Mutating a minibinder against a DUF6795 protein

The binder covers a surface of strands and loops on the DUF6795 domain-containing protein from Oceanobacter mangrovi, where aromatic side chains, a methionine and a run of glycines lie among charged and polar groups.

Target sequence: MKAIAVILCLIALSACQEDSVGIIIPERVCLFTGFDARLVEGDKPLANRKLIRTWEIKGREYQDETITDENGNFHFDTIWYNYRVLLEVAFVSYQRIYLDDMSEENQLWGGGKMKKAEFTEFGGKPENVICDILREPENPDFSNDSIWNKCRWNL

Starting minibinder, 91 residues: MSEAFKELMRAFKKENPNDFGKFIYDKLKEFLKQGDDFDLEKFKDDLKDYMKKHKKKQKEIQRSFMSFKAMVMQFKGDEGVRRIYEALFAR

The predicted pose of the binder on its target:
């Protein structure tokens, strides 16, 4: 084995082991915290309704869907992304959730996630997430991720 | 107001040529003119009111608001921009 090849391997291993961990070992970034929530119209659960979720990163928009159950409950998985691909100047994941179709009036959730950790949209891990289509969209705290939404939750 | 504040205003106007962008730009012009007399709490309330009144434009408004927030955070080293940051975004 040539000494040069051994040295190159050791340099690569040292780079993996040093304070450059964030550069060498990819850090997962949360583009959209998952949902375990209930869809209502006032006191009435909205069963068997389609929800469309979108997220946008680097000018590309992605989409998934879910359907509410008989009690109005719905689930979206957390969307993770490889941090090294996102070594750009600023992190922004633009988020929306719509009921039925992607019309502006059907938006339940919309805004931008600027923090990479899971749950920052909620200000911590949420419980009892309820989205009410009768509610006016609000952003009660401009200091967190800027999400206008018809949802409320407990921390 | 410093050159950094004016640079924020110019960049924001360029990137947000829409009615909400104009609304924010006009508020920034008033802030530049009035300095310490500018009512930052009223600015915050006017933003919330604008968003409530224009529900059919949510996507456009949300994009431009995120643009504004990102630029405020970028330029918050400037004293005037920092006042906006503290009033609207720092909690």
């Amino acid at each position: 084995m040539k000494a040069i090849a051994v040295i190159l391997c050791l340099i690569a291993l040292s780079a993996c082991q040093e304070d450059s961990v964030g550069i060498i070992i990819p850090e997962r970034v949360c583009l959209f915290t998952g949902f375990d929530a209930r869809l209502v119209e006032g006191d009435k659960p909205l069963a068997n309704r389609k929800l469309i979720r979108t997220w946008e990163i680097k000018g590309r928009e992605y989409q998934d869907e879910t359907i509410t159950d008989e009690n109005g409950n719905f689930h979206f998985d957390t969307i993770w992304y490889n941090y090294r691909v996102l070594l750009e100047v600023a992190f922004v994941s633009y988020q929306r959730i719509y009921l039925d179709d992607m019309s502006e009036e059907n938006q339940l959730w919309g805004g931008g996630k600027m923090k990479k950790a899971e749950f920052t949209e909620f200000g911590g891990k949420p419980e009892n997430v309820i989205c009410d289509i009768l509610r006016e969209p609000e952003n009660p705290d401009f200091s967190n991720d800027s999400i206008w939404n018809k949802c409320r939750w407990n921390l | 107001m410093s050159e950094a504040f004016k640079e924020l205003m110019r960049a924001f106007k360029k990137e947000n040529p829409n009615d909400f962008g104009k609304f924010i730009y006009d508020k920034l012009k008033e802030f530049l003119k009035q300095g310490d007399d500018f009512d930052l709490e009223k600015f915050k309330d006017d933003l919330k009111d604008y968003m409530k009144k224009h529900k059919k434009k949510q996507k456009e408004i949300q994009r431009s608001f995120m643009s504004f927030k990102a630029m405020v955070m970028q330029f918050k080293g400037d004293e005037g921009v920092r006042r906006i940051y503290e009033a609207l975004f720092a909690r």

The starting design meets this surface mainly through helix 4, with help from helices 3 and 5 and nearby loops. All structures and outcomes here are computed predictions about the interface, not measurements. Each mutant is made from, and compared with, the best design so far, called the reference. Mutations are always in the binder.

1. Does the Lys55Arg/Lys59Arg mutant lose affinity for the target? Prediction: No, it gains affinity. At loop position 55, arginine keeps the salt bridge to target Glu136 and now also lies against that residue. In helix 4, Arg59 gains a hydrogen bond to target Tyr98, although it sits near the like charge of target Arg96, and binder Gln58 loses its bond to target Gln107. Arginine's broad, hydrogen-bonding tip may suit these sites, but neither mutation is tested alone. Both enter the reference.

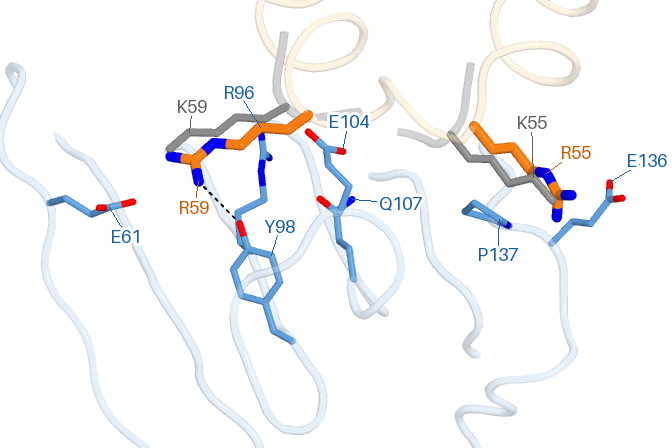
Lys55Arg and Lys59Arg, with old side chains in gray, new ones in orange, and target residues including Arg96, Tyr98, Glu104 and Glu136 in blue. The close-ups each come from a single predicted structure, whose polar contacts are dashed; the discussion ignores those that don't recur across predictions.

2. Would ordering Gln62Asn/Arg63Glu give me a better binder than I have now? Prediction: No, a far worse one. In helix 4 of the reference, Gln62 hydrogen-bonds to target Gln107 and rests on Gly110 and Trp148, while Arg63 pairs with target Glu56 and lies against Tyr94. The mutant cannot be placed reliably on the target, so its contacts are unknown. Plausibly asparagine falls short of its partners and glutamate repels Glu56, though their shares cannot be separated.

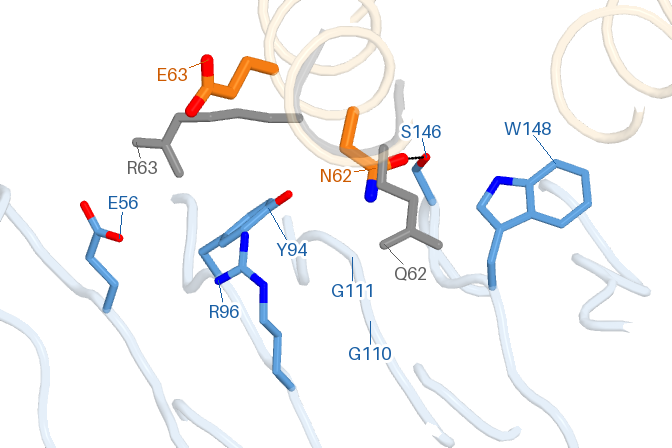
Gln62Asn and Arg63Glu with target residues including Glu56, Tyr94, Gly110 and Trp148.

3. Is Arg59Tyr worth pursuing for binding? Prediction: No, it binds far worse. Tyrosine keeps this position's backbone hydrogen bonds to target Arg96 and Glu104 and packs against both, but the bond to target Tyr98 disappears. Binder Lys69 also loses its bond to target Ser146. Removing the like charge beside Arg96 apparently does not make up for losing arginine's polar contacts near acidic Glu104.

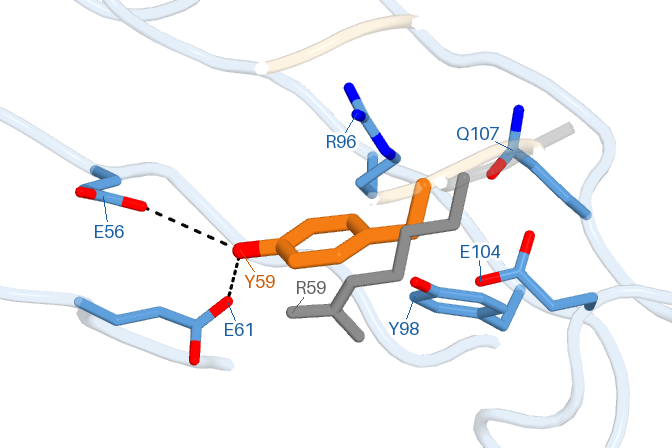
Arg59Tyr with target residues including Arg96, Tyr98 and Glu104.

4. If we introduce Gln58Met/Arg59Val, should we expect the binder to improve? Prediction: No, expect a decline. In helix 4, methionine cannot reproduce the hydrogen bond from the Gln58 side chain to the backbone of target Glu104. Val59 merely touches Glu104, giving up the bonds to target Arg96, Tyr98 and Glu104. Hydrophobic residues seem ill suited to this polar patch, though either mutation could account for the loss.

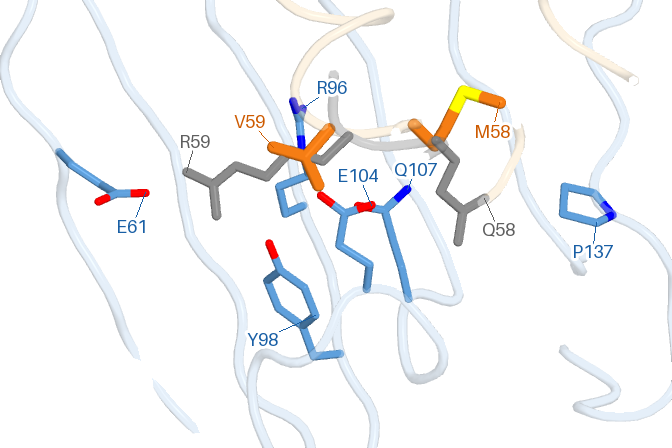
Gln58Met and Arg59Val with target residues including Arg96, Tyr98, Glu104 and Gln107.

5. Does Met73Phe lose affinity for the target? Prediction: No, affinity rises. Met73, in helix 4, only grazes target Met114, whereas phenylalanine packs against it. A rigid aromatic ring probably covers that methionine more effectively than a thin, flexible chain does. Elsewhere, binder Arg59 gains packing with target Arg96, and binder Arg55 loses packing with target Glu136. Phe73 joins the reference.

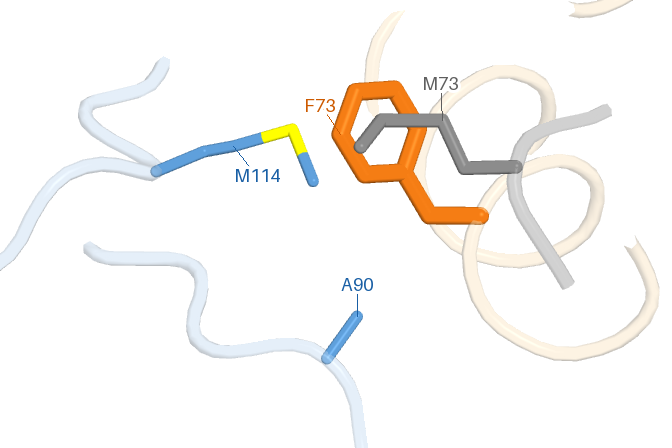
Met73Phe with target Ala90 and Met114.

6. Would ordering Gln74Glu get me a better binder? Prediction: No, an equivalent one. Gln74 in helix 4 has no consistent partner in the reference, while glutamate contacts target Val89 and Ala90 and hydrogen-bonds to the Ala90 backbone. The cost of drawing a charged group out of water may cancel what these contacts offer. The reference keeps glutamine.

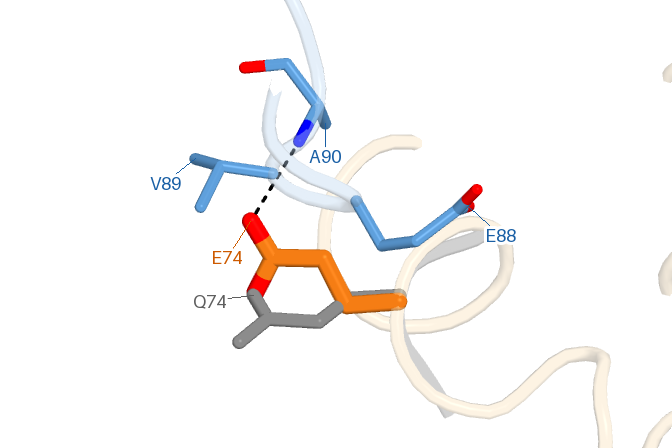
Gln74Glu with target Glu88, Val89 and Ala90.

7. Is the Gln58Pro mutant worth pursuing? Prediction: No, it binds worse. Gln58 holds target Glu104 through both backbone and side-chain hydrogen bonds and leans on target Gln107. Proline only rests against Glu104, and binder Arg59 loses its packing with target Tyr98. Proline has no hydrogen-bond donor and restricts the backbone, either of which could explain the decline.

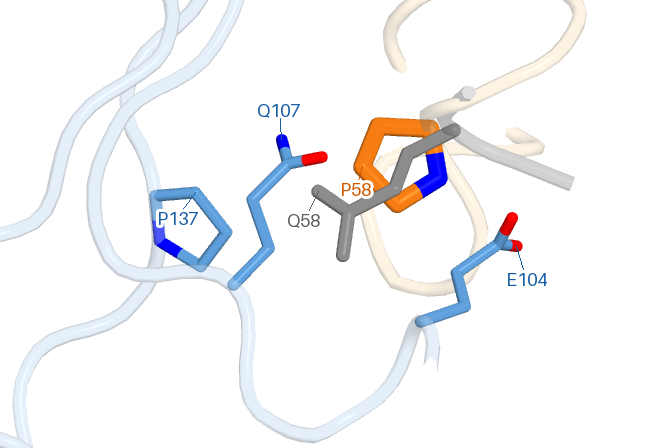
Gln58Pro with target Glu104, Gln107 and Pro137.

8. Should we expect Ala11Val/Gln74Glu to improve the binder? Prediction: No, expect a large decline. Position 11 in helix 1 makes no lasting target contact with either side chain. Glu74 now only brushes target Ile7, Val89 and Ala90, and binder Gln58 loses its bond to the backbone of target Glu104. Since Gln74Glu alone is neutral, suspicion falls on Val11 or the combination. A branched side chain might disturb the binder's own helical packing, but the contacts do not establish this.

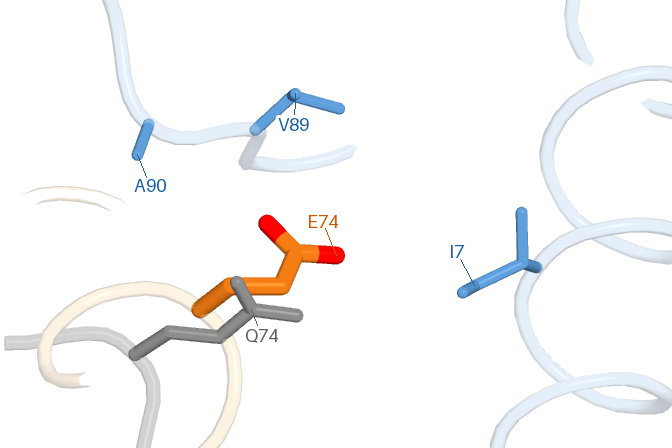
Gln74Glu with target Ile7, Val89 and Ala90.

9. Does Arg55Lys/Gln58Lys/Met66Thr lose affinity for the target? Prediction: Yes, a great deal. Lys55 retains the salt bridge to target Glu136, and Lys58 the bonds to target Glu104. In helix 4, Thr66 meets the same target residues as methionine (Val92, Tyr94, Gly112 and Met114) and adds a bond to the Gly112 backbone. The clearest losses are at unmutated binder Arg59, which gives up its hydrogen bonds to target Arg96 and Met102 and its packing with Tyr98. The harm may therefore be indirect, and no single mutation can be blamed.

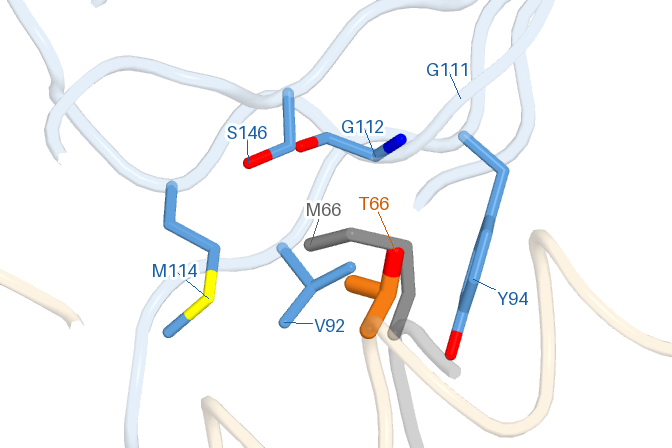
Met66Thr with target residues including Val92, Tyr94, Gly112 and Met114.

10. Would ordering Arg63Lys give me a better binder than the reference? Prediction: No, a comparable one. Lysine preserves both the salt bridge to target Glu56 and the contact with target Tyr94, and binder Phe73 picks up target Val89. A positive charge on a long side chain seems to be enough here, whichever residue supplies it. Arg63 stays.

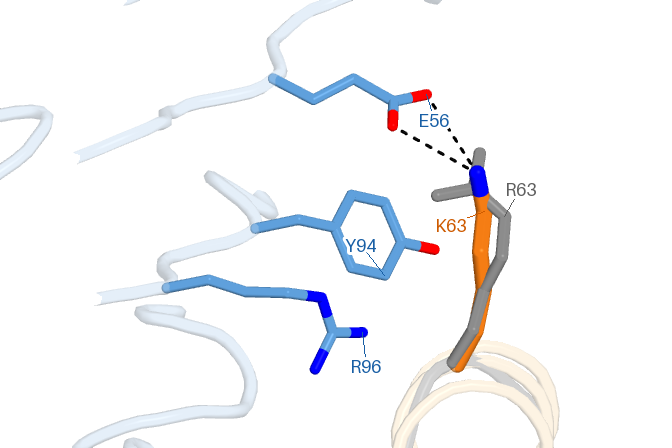
Arg63Lys with target Glu56, Tyr94 and Arg96.

11. Is Asp26Glu/Ser67Asp worth pursuing? Prediction: Not for binding, which is essentially unchanged. Position 26 in helix 2 has no regular target partner before or after. In helix 4, aspartate turns the glancing contact between Ser67 and target Tyr94 into a hydrogen bond. That bond may do little more than replace one with water. Neither mutation is kept from this mutant.

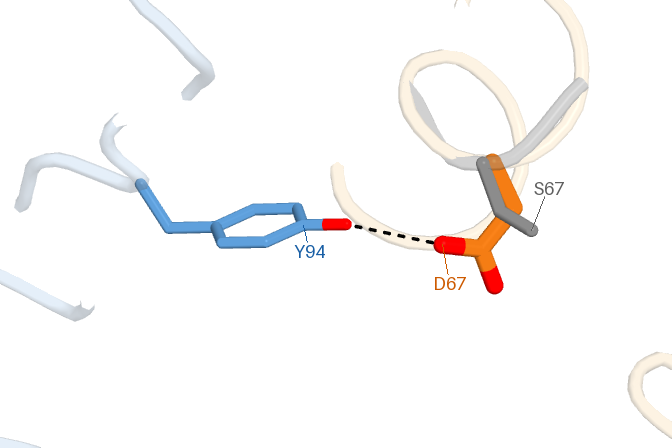
Ser67Asp with target Tyr94.

12. If we introduce Lys48Thr/Arg55Ser/Gln58His, should binding improve? Prediction: No, expect it to weaken. In helix 3, Thr48 hardly reaches target Phe142, against which lysine packs. Ser55 loses the salt bridge to target Glu136 and the bond to the Pro137 backbone. His58 lacks glutamine's side-chain bond to target Glu104, and binder Arg59 loses its salt bridge to that same residue. Shorter reach at 48 and 55 probably contributes, but the three effects are entangled.

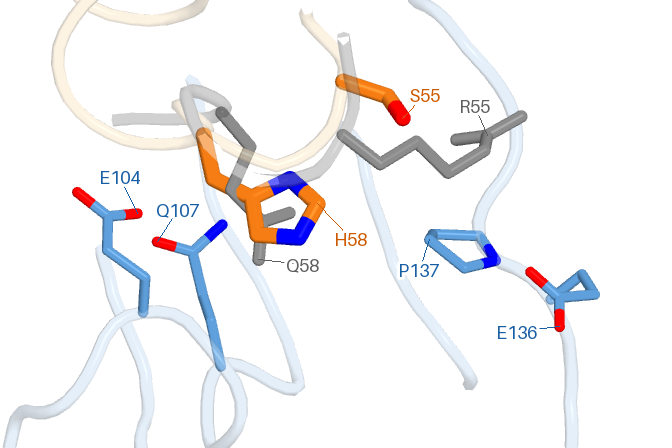
Arg55Ser and Gln58His with target Glu104, Gln107, Glu136 and Pro137.

13. Does the Leu47Met/Lys57His/Ser67Asp mutant lose affinity? Prediction: No, it gains affinity. Asp67 again bonds to target Tyr94 and now also contacts Ile4 in a target helix. Met47 in helix 3 touches target Phe142 less than leucine does, and loop position 57 only skims target Glu104 with either residue. Elsewhere, binder Met66 gains contact with target Gly111, and binder Gln74 bonds to the backbone of target Ala90. Because Ser67Asp brings no gain alongside Asp26Glu, the benefit may reflect a subtle reseating by the combination. All three mutations enter the reference.

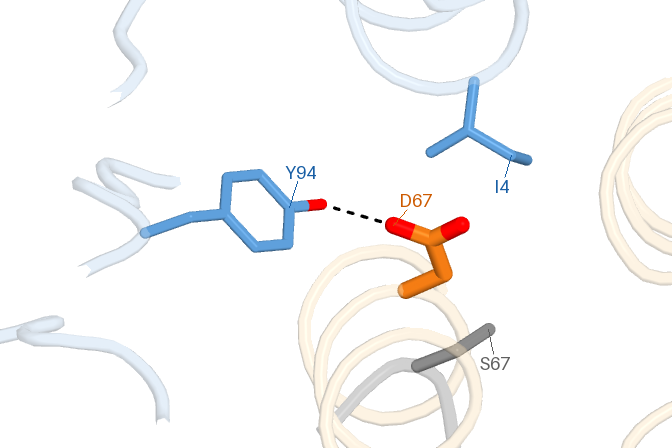
Ser67Asp with target Ile4 and Tyr94.

14. Would ordering Glu15Asn/Lys56Tyr give me a better binder? Prediction: No, a much worse one. In the reference, Glu15 in helix 1 rests on target Ala3, and loop residue Lys56 makes marginal contact with target Glu104. The mutant yields no trustworthy bound arrangement, and these modest contacts do not explain so large a drop. Asparagine's weaker tendency to form helices is one possibility.

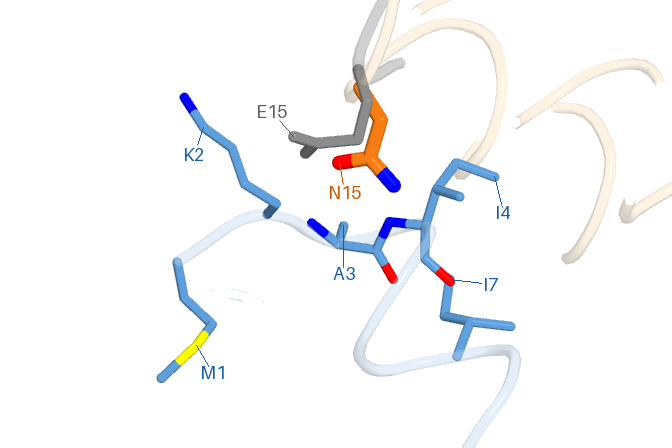
Glu15Asn, with the mutant laid onto the reference's pose, beside target residues including Lys2, Ala3 and Ile4.

15. Is Phe89Val worth pursuing for binding? Prediction: No, it binds less well. Phe89 in helix 5 lies against target Phe142, whereas valine loses that contact and only grazes target Met114. Binder Lys69 also loses its bond to the Phe142 backbone, and binder Met66 its contact with target Gly111. The large ring probably helps seat this target loop against the binder.

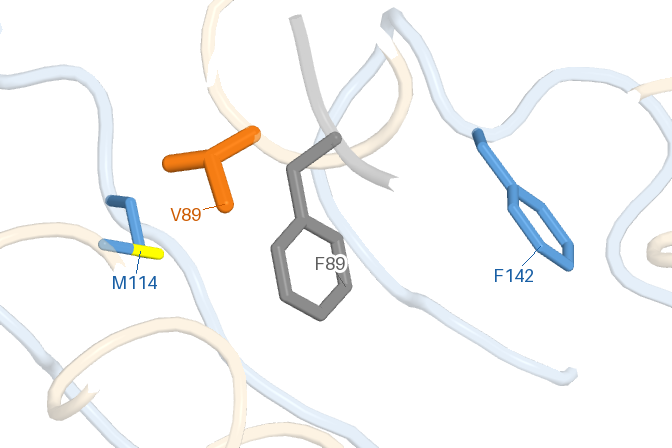
Phe89Val with target Met114 and Phe142.

16. If we introduce Gly77Lys, should we expect an improvement? Prediction: No, expect no meaningful change. Neither glycine nor lysine at this loop position engages the target consistently, so the added side chain presumably stays in solvent. The reference keeps glycine.

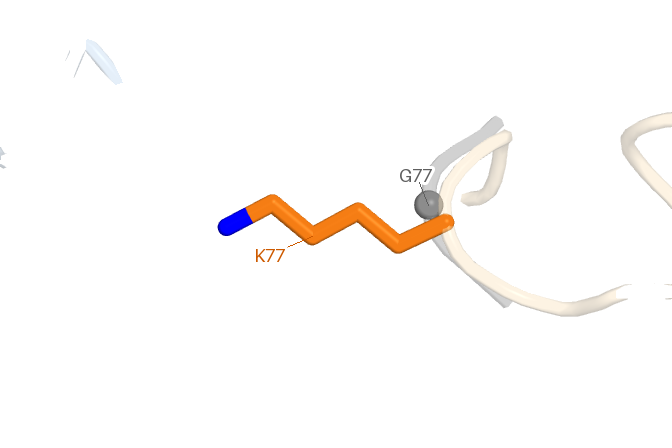
Gly77Lys, with no target residue close enough to be drawn.

The best design overall is mutant 13, which carries Leu47Met/Lys55Arg/Lys57His/Lys59Arg/Ser67Asp/Met73Phe. It is predicted to bind far better than the starting design, and its interface is modelled with confidence.

Final sequence: MSEAFKELMRAFKKENPNDFGKFIYDKLKEFLKQGDDFDLEKFKDDMKDYMKKHRKHQREIQRSFMDFKAMVFQFKGDEGVRRIYEALFAR

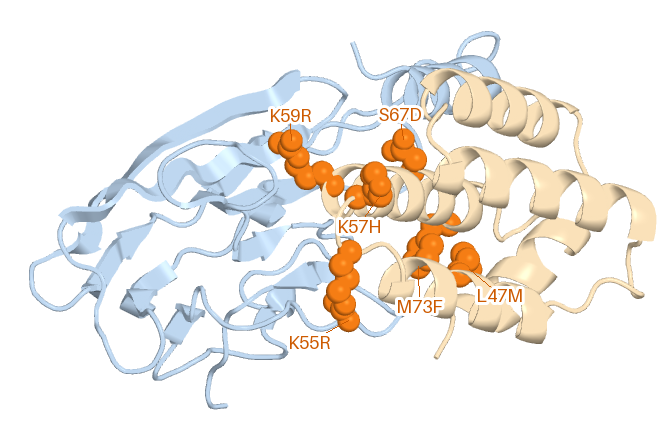
The whole final complex, with the target in pale blue, the binder in pale orange, and side chains that differ from the start as orange spheres.

What does this target want from a binder? The predictions favor an interface carried by helix 4, beginning with long polar side chains. Binder Gln58 and Arg59 engage target Glu104, with Arg59 also reaching Arg96, Tyr98 and Met102. Binder Gln62 bonds to target Arg96 and Gln107, and either arginine or lysine at 63 pairs with target Glu56. Arginine at 55 is carried along, although it has no firm contact in the final complex.

Farther along, the predictions favor large nonpolar side chains: binder Phe65 and Met51 against target Phe142 and Trp148, Met66 over the target's glycine run, Phe73 on target Met114, and Phe89 on target Phe142. Binder Lys69 hydrogen-bonds to the loop bearing Phe142, while binder Leu8, Phe12, Met71 and Phe75 cover the target's hydrophobic N-terminal helix.

They disfavor tyrosine at 59, proline at 58 and valine at 89. Combinations that put hydrophobic residues at 58 and 59, shorten 62 while reversing the charge at 63, or alter 55 and 58 together also fare poorly, as do both mutants that change helix 1. An added hydrogen bond at 67 or 74 is not in itself enough to improve predicted binding.